The target is endoribonuclease YbeY from Candidatus Uhrbacteria.

Target sequence: MIVFDIQQERLGEKKHLSDRWLQDLSRAMDRELGKSLKGIVSVAFVSAPRMRTITKEYKGEDHVSDILTFPLLAPRAWKRGEIIGEILLCHPRILKQAKEKKINPQSEIAFLLVHGVLHLCGMSHLTDRKLSHMIRAQKAILDQAGILYSL

Starting minibinder sequence: MKIEKLFKEAKRLLRNVKDEKEFKKVAALILAAFIKFYKRTGSVESKVYLIELRYIVKKREEQ

Structure prediction before any mutation:
């Protein structure tokens, strides 16, 4: 399963994601995809101004992203104990999105973490068909993890 | 702060080294230093610096 190496000091202590919660999410991904994914995904939460700067510098877009993914290894090279990719999350943006969707912020974080891992696997959403396929996979994974999410 | 200045210089060096063998040496030294800094501090800033530096190195190696 994927191991999340998550830096979450920017979250209040009561809002920290537990190791068990992250492991349950990782097991749900393996179960739904029908294979044991391998590797470490490095995760950090950043401020909105920092996310805007990073988005502009590395993606050429001048806005505040909710998530950025940085692949390091191609899926065929994924191995246990190796960092395969990295994820940046913007907590203020996620809170706004969760409020608009009327869902728990942790559920929005779960959705985005799964989204990021599926991107690292090479799943795309550049077309409507690929987007629909990705959304179905994300929903199935969240259901497997017992996480309520409105799509 | 001192680490932010070092991070900006590290990015500048990585983007300016033209020779491929020299780039590999510089990248290895920079990543090792920032991995050590992250292991010592555990801060969000140190992790984000390391994430950005890894991506810069990865994109260069793909060229």
């Amino acid at each position: 399963m994927i191991v999340f190496d998550i830096q979450q000091e920017r979250l209040g202590e009561k809002k920290h994601l537990s190791d068990r919660w992250l492991q349950d999410l990782s097991r749900a991904m393996d179960r739904e995809l029908g294979k044991s994914l391998k590797g470490i995904v490095s995760v950090a939460f950043v401020s909105a101004p920092r996310m805007r700067t990073i988005t502009k510098e590395y993606k050429g877009e001048d806005h505040v992203s909710d998530i950025l993914t940085f692949p390091l290894l191609a899926p065929r090279a994924w191995k246990r104990g190796e960092i395969i990719g990295e994820i940046l999350l913007c907590h203020p943006r996620i809170l706004k999105q969760a409020k608009e969707k009327k869902i728990n912020p942790q559920s929005e974080i779960a959705f985005l973490l799964v989204h990021g891992v599926l991107h690292l696997c090479g799943m795309s959403h550049l077309t409507d068909r690929k987007l629909s396929h990705m959304i179905r996979a994300q929903k199935a994974i969240l259901d497997q993890a017992g996480i309520l999410y409105s799509l | 702060m001192k680490i932010e200045k070092l991070f900006k210089e590290a990015k500048r060096l990585l983007r300016n080294v033209k020779d491929e063998k020299e780039f590999k040496k510089v990248a290895a030294l920079i990543l090792a230093a920032f991995i050590k800094f992250y292991k010592r501090t555990g801060s969000v800033e140190s992790k984000v610096y390391l994430i950005e530096l890894r991506y810069i190195v990865k994109k260069r190696e793909e060229q």

All structures and binding outcomes described here are computed, not measured.

The first variant changes binder Ile3 to Leu, Ile51 to Met and Lys58 to Tyr. Ile3 has no steady target contact, while on helix 3, Ile51 rests against target Phe70 and Glu86, and Lys58 against target Pro71 and Leu72. The combination is computed to be favorable and becomes the incumbent, the design on which further changes are made. Leu3 stays off the interface, Met51 meets target Ala44, Glu86 and Leu88, and binder Tyr58 keeps the lysine's partners. Flexible methionine may fit the target's strands better, and a ring may suit its nonpolar loop residues, but their effects cannot be separated.

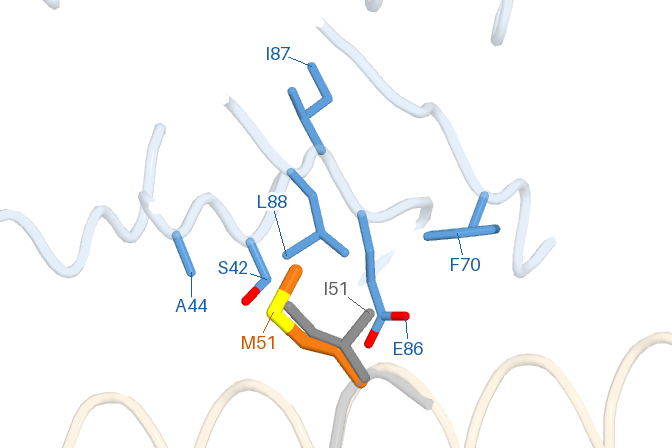
Binder Ile51 to Met near target Ala44, Phe70, Glu86 and Leu88, with the old side chain gray, the new one orange and target residues blue. Only one of the repeated predictions is pictured each time, with dashes for its possible hydrogen bonds; the text counts only contacts that most of the models share.

Next, binder Met51 to Leu is paired with Arg54 to Asp. Met51 has the partners just described, and Arg54 touches target Leu72 and Glu86. The pair is predicted to be severely damaging. No reliable binding pose emerges, though an acid replacing arginine beside target Glu86 would plausibly turn attraction into repulsion.

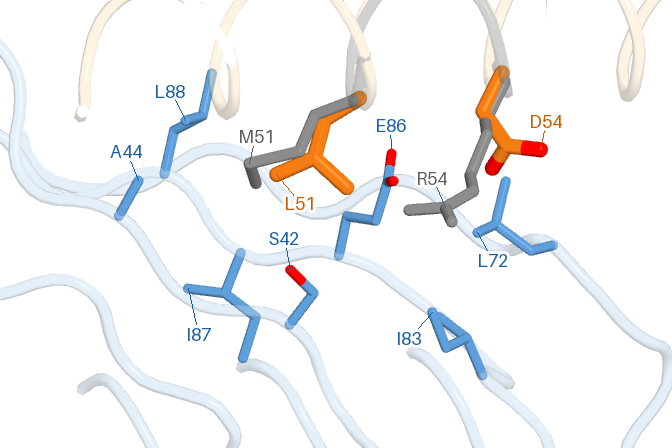
Binder Met51 to Leu and Arg54 to Asp, overlaid on the incumbent's pose near target Leu72, Glu86 and Leu88.

Another variant changes binder Leu50, which grazes target Glu86, to Tyr, and the strand-facing Met51 to His. It is computed to be strongly unfavorable, and the binder cannot be placed with confidence. Two neighboring rings may be hard to accommodate here.

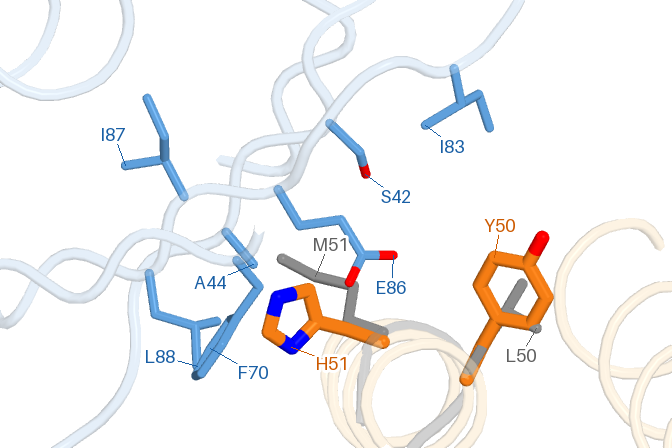
Binder Leu50 to Tyr and Met51 to His, overlaid on the incumbent's pose near target Phe70, Ile83 and Glu86.

Binder Tyr38 to Val comes with Leu50 to Asn. Tyr38, on helix 2, has no steady target partner, and Leu50 only brushes target Glu86. The changes are predicted to be highly damaging. Neither new residue holds a target contact. Helix 3 gains some packing, but binder Lys47 loses its hydrogen bonds to the backbone of target Asp5 and Val43, and binder Val48 leaves target Val46. The original residues may help position the helix.

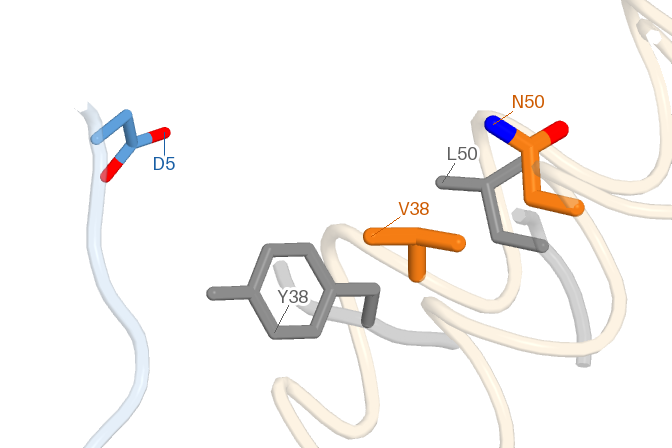
Binder Tyr38 to Val and Leu50 to Asn, with target Asp5.

Where a loop enters helix 3, a variant changes binder Ser43 to Thr and Val44 to Ser. Ser43 skims target Gln7, and Val44 lies against it. This is predicted to be advantageous, and both changes join the incumbent. Thr43 lightly touches target Gln7 and Glu9. Ser44 hydrogen-bonds with target Glu9, including through the backbone, and rests against target Arg10, while binder Tyr38 gains a hydrogen bond to target Gln7. A small hydroxyl side chain probably suits this polar patch, although either change could contribute.

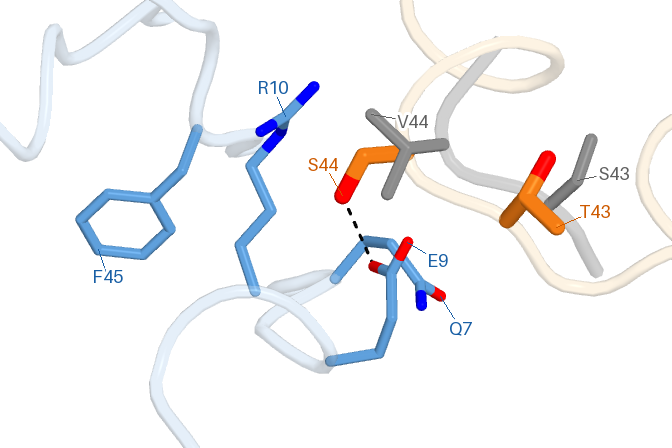
Binder Ser43 to Thr and Val44 to Ser beside target Gln7, Glu9 and Arg10.

Binder Met51 to Asn and Tyr58 to Phe alter the residues covering target Ala44, Glu86 and Leu88, and target Pro71 and Leu72, respectively. The result is computed to be unfavorable. Asn51 hydrogen-bonds to target Ser42 and Glu86 and touches Leu72, but gives up Ala44 and Leu88. Phe58 adds target Leu73, while binder Val48 loses target Val46. The new hydrogen bonds may not repay the lost nonpolar packing.

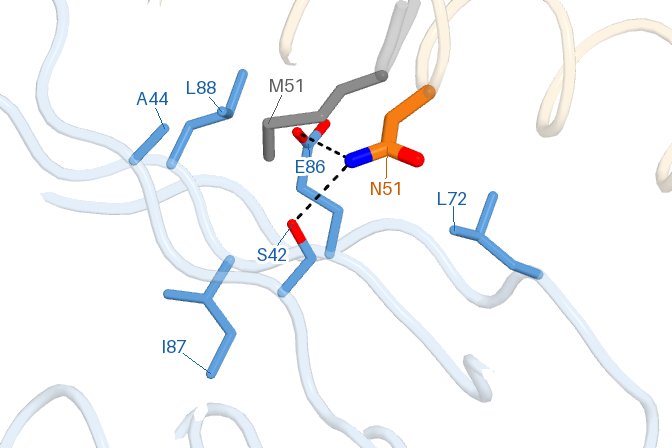
Binder Met51 to Asn among target Ser42, Ala44, Leu72, Glu86 and Leu88.

Binder Lys59 to Leu changes a helix 3 residue with no lasting target contact. It is computed to be favorable and is carried into the incumbent. Leu59 has no steady partner either, so contacts do not explain the gain. Leucine might stabilize the helix.

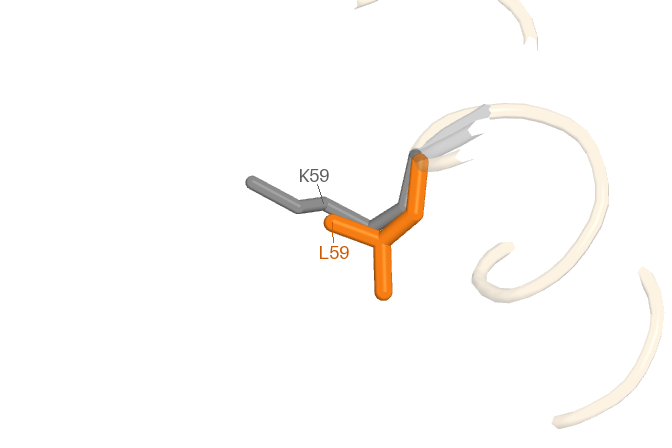
Binder Lys59 to Leu, with no target residue close enough to show.

The next variant combines binder Phe7 to Leu with Met51 to Phe. Phe7, on helix 1, just reaches target Arg50, and Met51 lies on target Ala44, Glu86 and Leu88. Together they are predicted to be very damaging. Leu7 keeps the glancing contact, while Phe51 meets target Ser42, Val43, Ala44 and Glu86 but not Leu88. A rigid ring may fit less well despite reaching new neighbors.

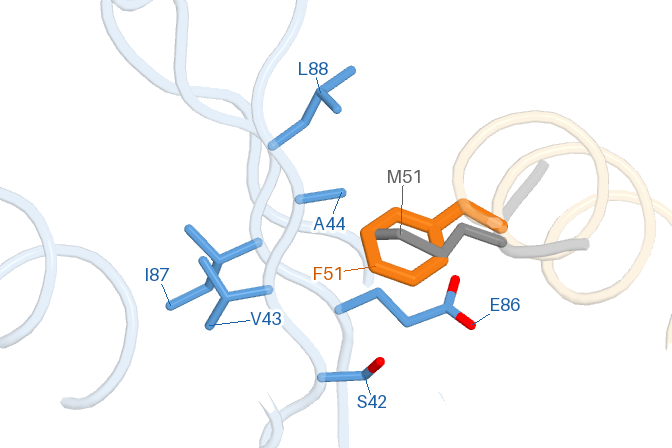
Binder Met51 to Phe near target Ser42, Val43, Ala44, Glu86 and Leu88.

On helix 2, binder Lys36 to Ala shortens a side chain with no steady target partner. The change is predicted to be tolerated, with no real gain, so the incumbent stands. Ala36 also stays off the interface, which probably explains the indifference.

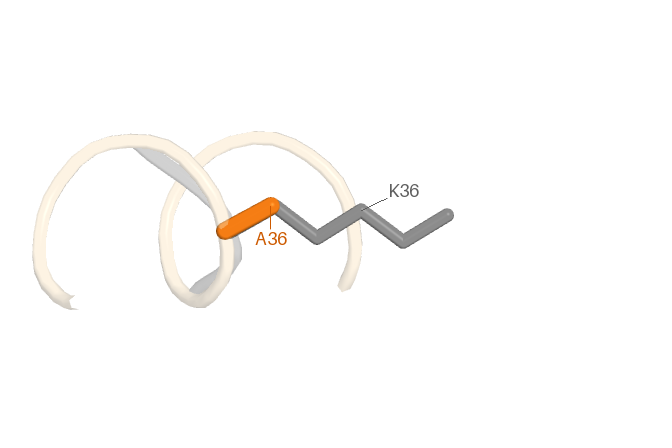
Binder Lys36 to Ala, with no target residue within drawing range.

Binder Asn16 to Ser alters a helix 1 residue that does not engage the target. Computed to be neutral, it is not kept. Serine likewise finds no partner, and one small polar residue seems to serve as well as the other.

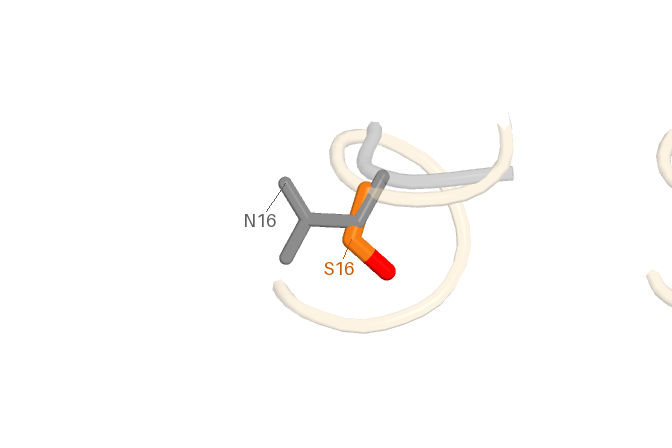
Binder Asn16 to Ser, with no target residue near enough to draw.

Binder Val48 to Phe enlarges a helix 3 residue nestled against target Val46 and Leu88. This change alone is predicted to be severely damaging. No dependable pose is found, suggesting that the space fits valine but not a large ring, even though both are hydrophobic.

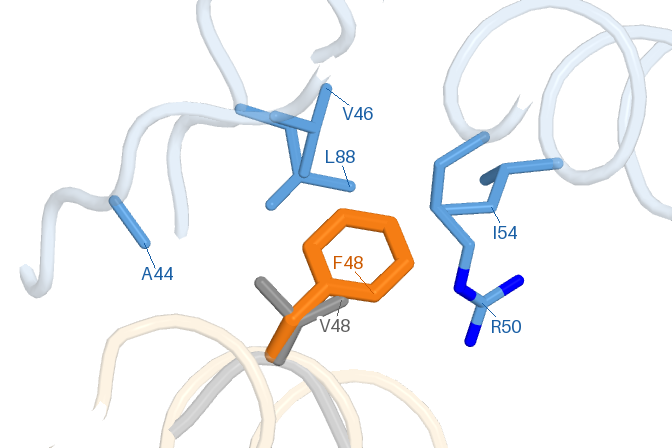
Binder Val48 to Phe, overlaid on the incumbent's pose near target Val46, Ile54 and Leu88.

A further variant changes binder Arg15 to Gln, Met51 to Phe and Tyr58 to Phe. Arg15 forms a salt bridge with target Glu57, Met51 covers the target's strands, and binder Tyr58 lies against target Pro71 and Leu72. The set is computed to be highly unfavorable. Gln15 loses the bridge, Phe58 keeps the tyrosine's partners, and Phe51 adds target Ser42 and Val43 while retaining Leu88. The lost charge may matter, as may the shape of Phe51.

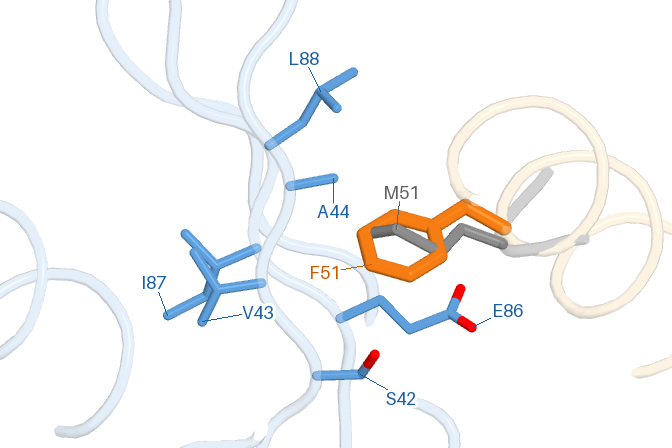
Binder Met51 to Phe beside target Ser42, Val43, Ala44, Glu86 and Leu88.

Binder Lys11 to Ile, Arg15 to His and Val48 to Pro come together. Lys11 and Arg15 form salt bridges from helix 1 to target Glu57, and Val48 touches target Val46 and Leu88. The variant is computed to be strongly unfavorable, with its placement uncertain. Lost charge pairing could be responsible, as could proline distorting helix 3.

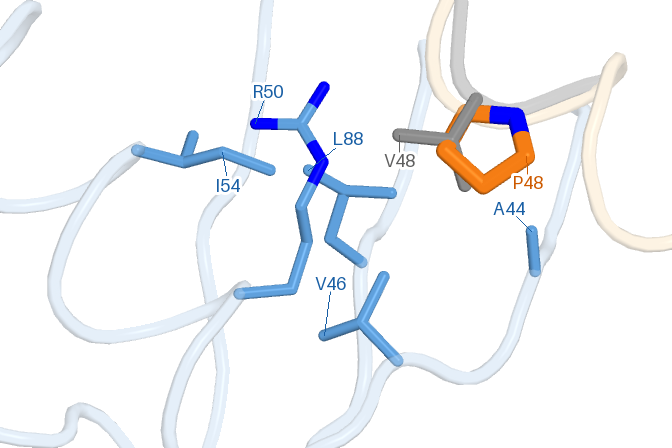
Binder Val48 to Pro, overlaid on the incumbent's pose near target Val46, Ile54 and Leu88.

Binder Tyr55 to His replaces a helix 3 ring lying against target Tyr58 and Phe70. This is predicted to be damaging. His55 keeps both partners, but binder Arg54 loses its packing against target Glu86. The smaller, more polar ring probably covers this aromatic patch less well.

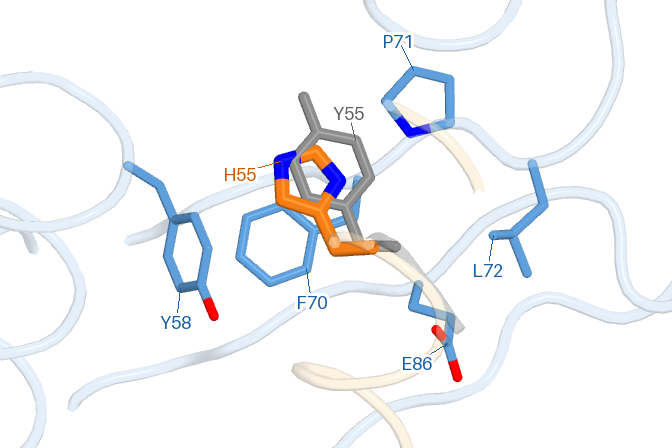
Binder Tyr55 to His near target Tyr58, Phe70 and Glu86.

Next come binder Ser44 to His, Met51 to Lys and Tyr58 to Leu. Ser44 hydrogen-bonds to target Glu9, Met51 sits on the strands, and binder Tyr58 meets target Pro71 and Leu72. Predicted to be severely damaging, the combination yields no trustworthy pose. Histidine may disrupt serine's hydrogen bonds, and lysine would bring charge onto a partly nonpolar surface.

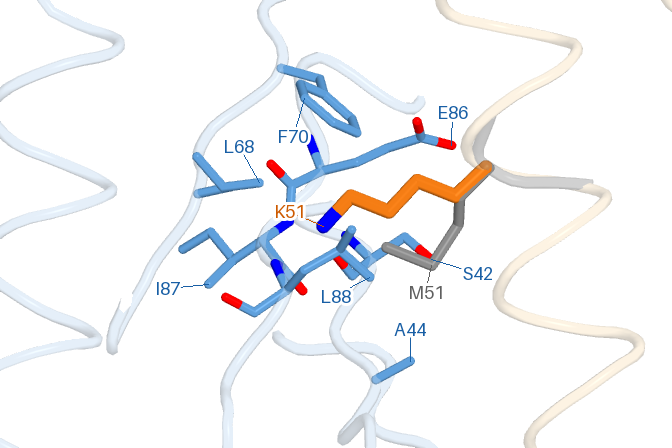
Binder Met51 to Lys, overlaid on the incumbent's pose near target Ala44, Phe70, Glu86 and Leu88.

Binder Tyr38 to Phe accompanies Tyr49 to Ser and Met51 to Gln. Tyr38 hydrogen-bonds to target Gln7, Tyr49 grazes target Arg50, and Met51 touches target Ala44, Glu86 and Leu88. The outcome is computed to be very unfavorable, and the binding geometry is unresolved. Removing the Tyr38 hydroxyl and making position 51 polar are both plausible causes.

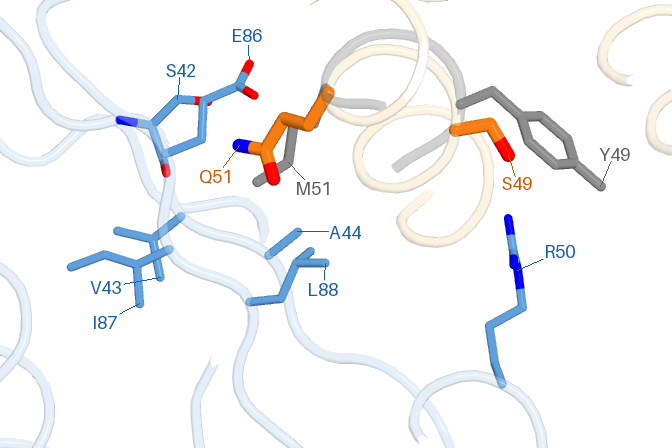
Binder Met51 to Gln and Tyr49 to Ser, overlaid on the incumbent's pose near target Ala44, Arg50, Glu86 and Leu88.

Binder Leu13 to Lys, on helix 1, and Gln63 to Glu, at the chain's end, alter residues without lasting target contacts. They are predicted to be tolerated, with no clear benefit, and are not kept. Neither new residue engages the target, which is probably why so little changes.

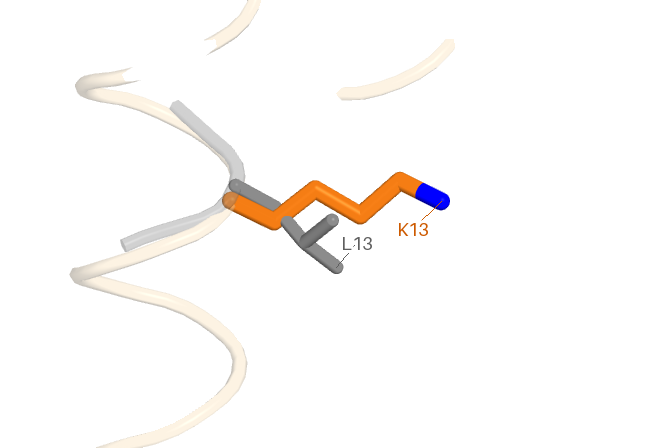
Binder Leu13 to Lys, with no target residue close enough to draw.

The best design is the incumbent carrying Ile3 to Leu, Ser43 to Thr, Val44 to Ser, Ile51 to Met, Lys58 to Tyr and Lys59 to Leu. It is computed to be far more favorable than the start, with a confidently predicted interface.

Final sequence: MKLEKLFKEAKRLLRNVKDEKEFKKVAALILAAFIKFYKRTGTSESKVYLMELRYIVYLREEQ

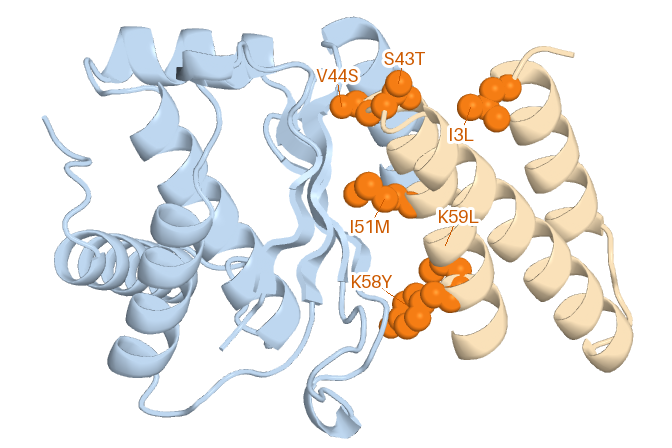
The final complex, with the target pale blue, the binder pale orange and side chains that differ from the start as orange spheres.

For this target, the predictions favor an interface carried by binder helix 3 with a largely nonpolar center. That means a compact Val48 against target Val46 and Leu88, a flexible Met51 over target Ala44, Glu86 and Leu88, an aromatic Tyr55 against target Tyr58 and Phe70, and binder Tyr58 on target Pro71 and Leu72.

Around that center, they favor polar partners. Binder Tyr38 and Ser44 hydrogen-bond to target Gln7 and Glu9, and binder Lys47 engages target Asp5 and the strand backbone. Binder Glu52 pairs with target Arg50, binder Arg54 with target Glu86, and binder Lys11 and Arg15 with target Glu57.

The clearest things to avoid in the binder are a large ring at position 48 and histidine at 55. Replacing Leu50 or Met51, or removing those charge pairs that were tested, is also disfavored, though only combined changes support this. Positions away from the interface are predicted to be more forgiving, with leucine favored at 59.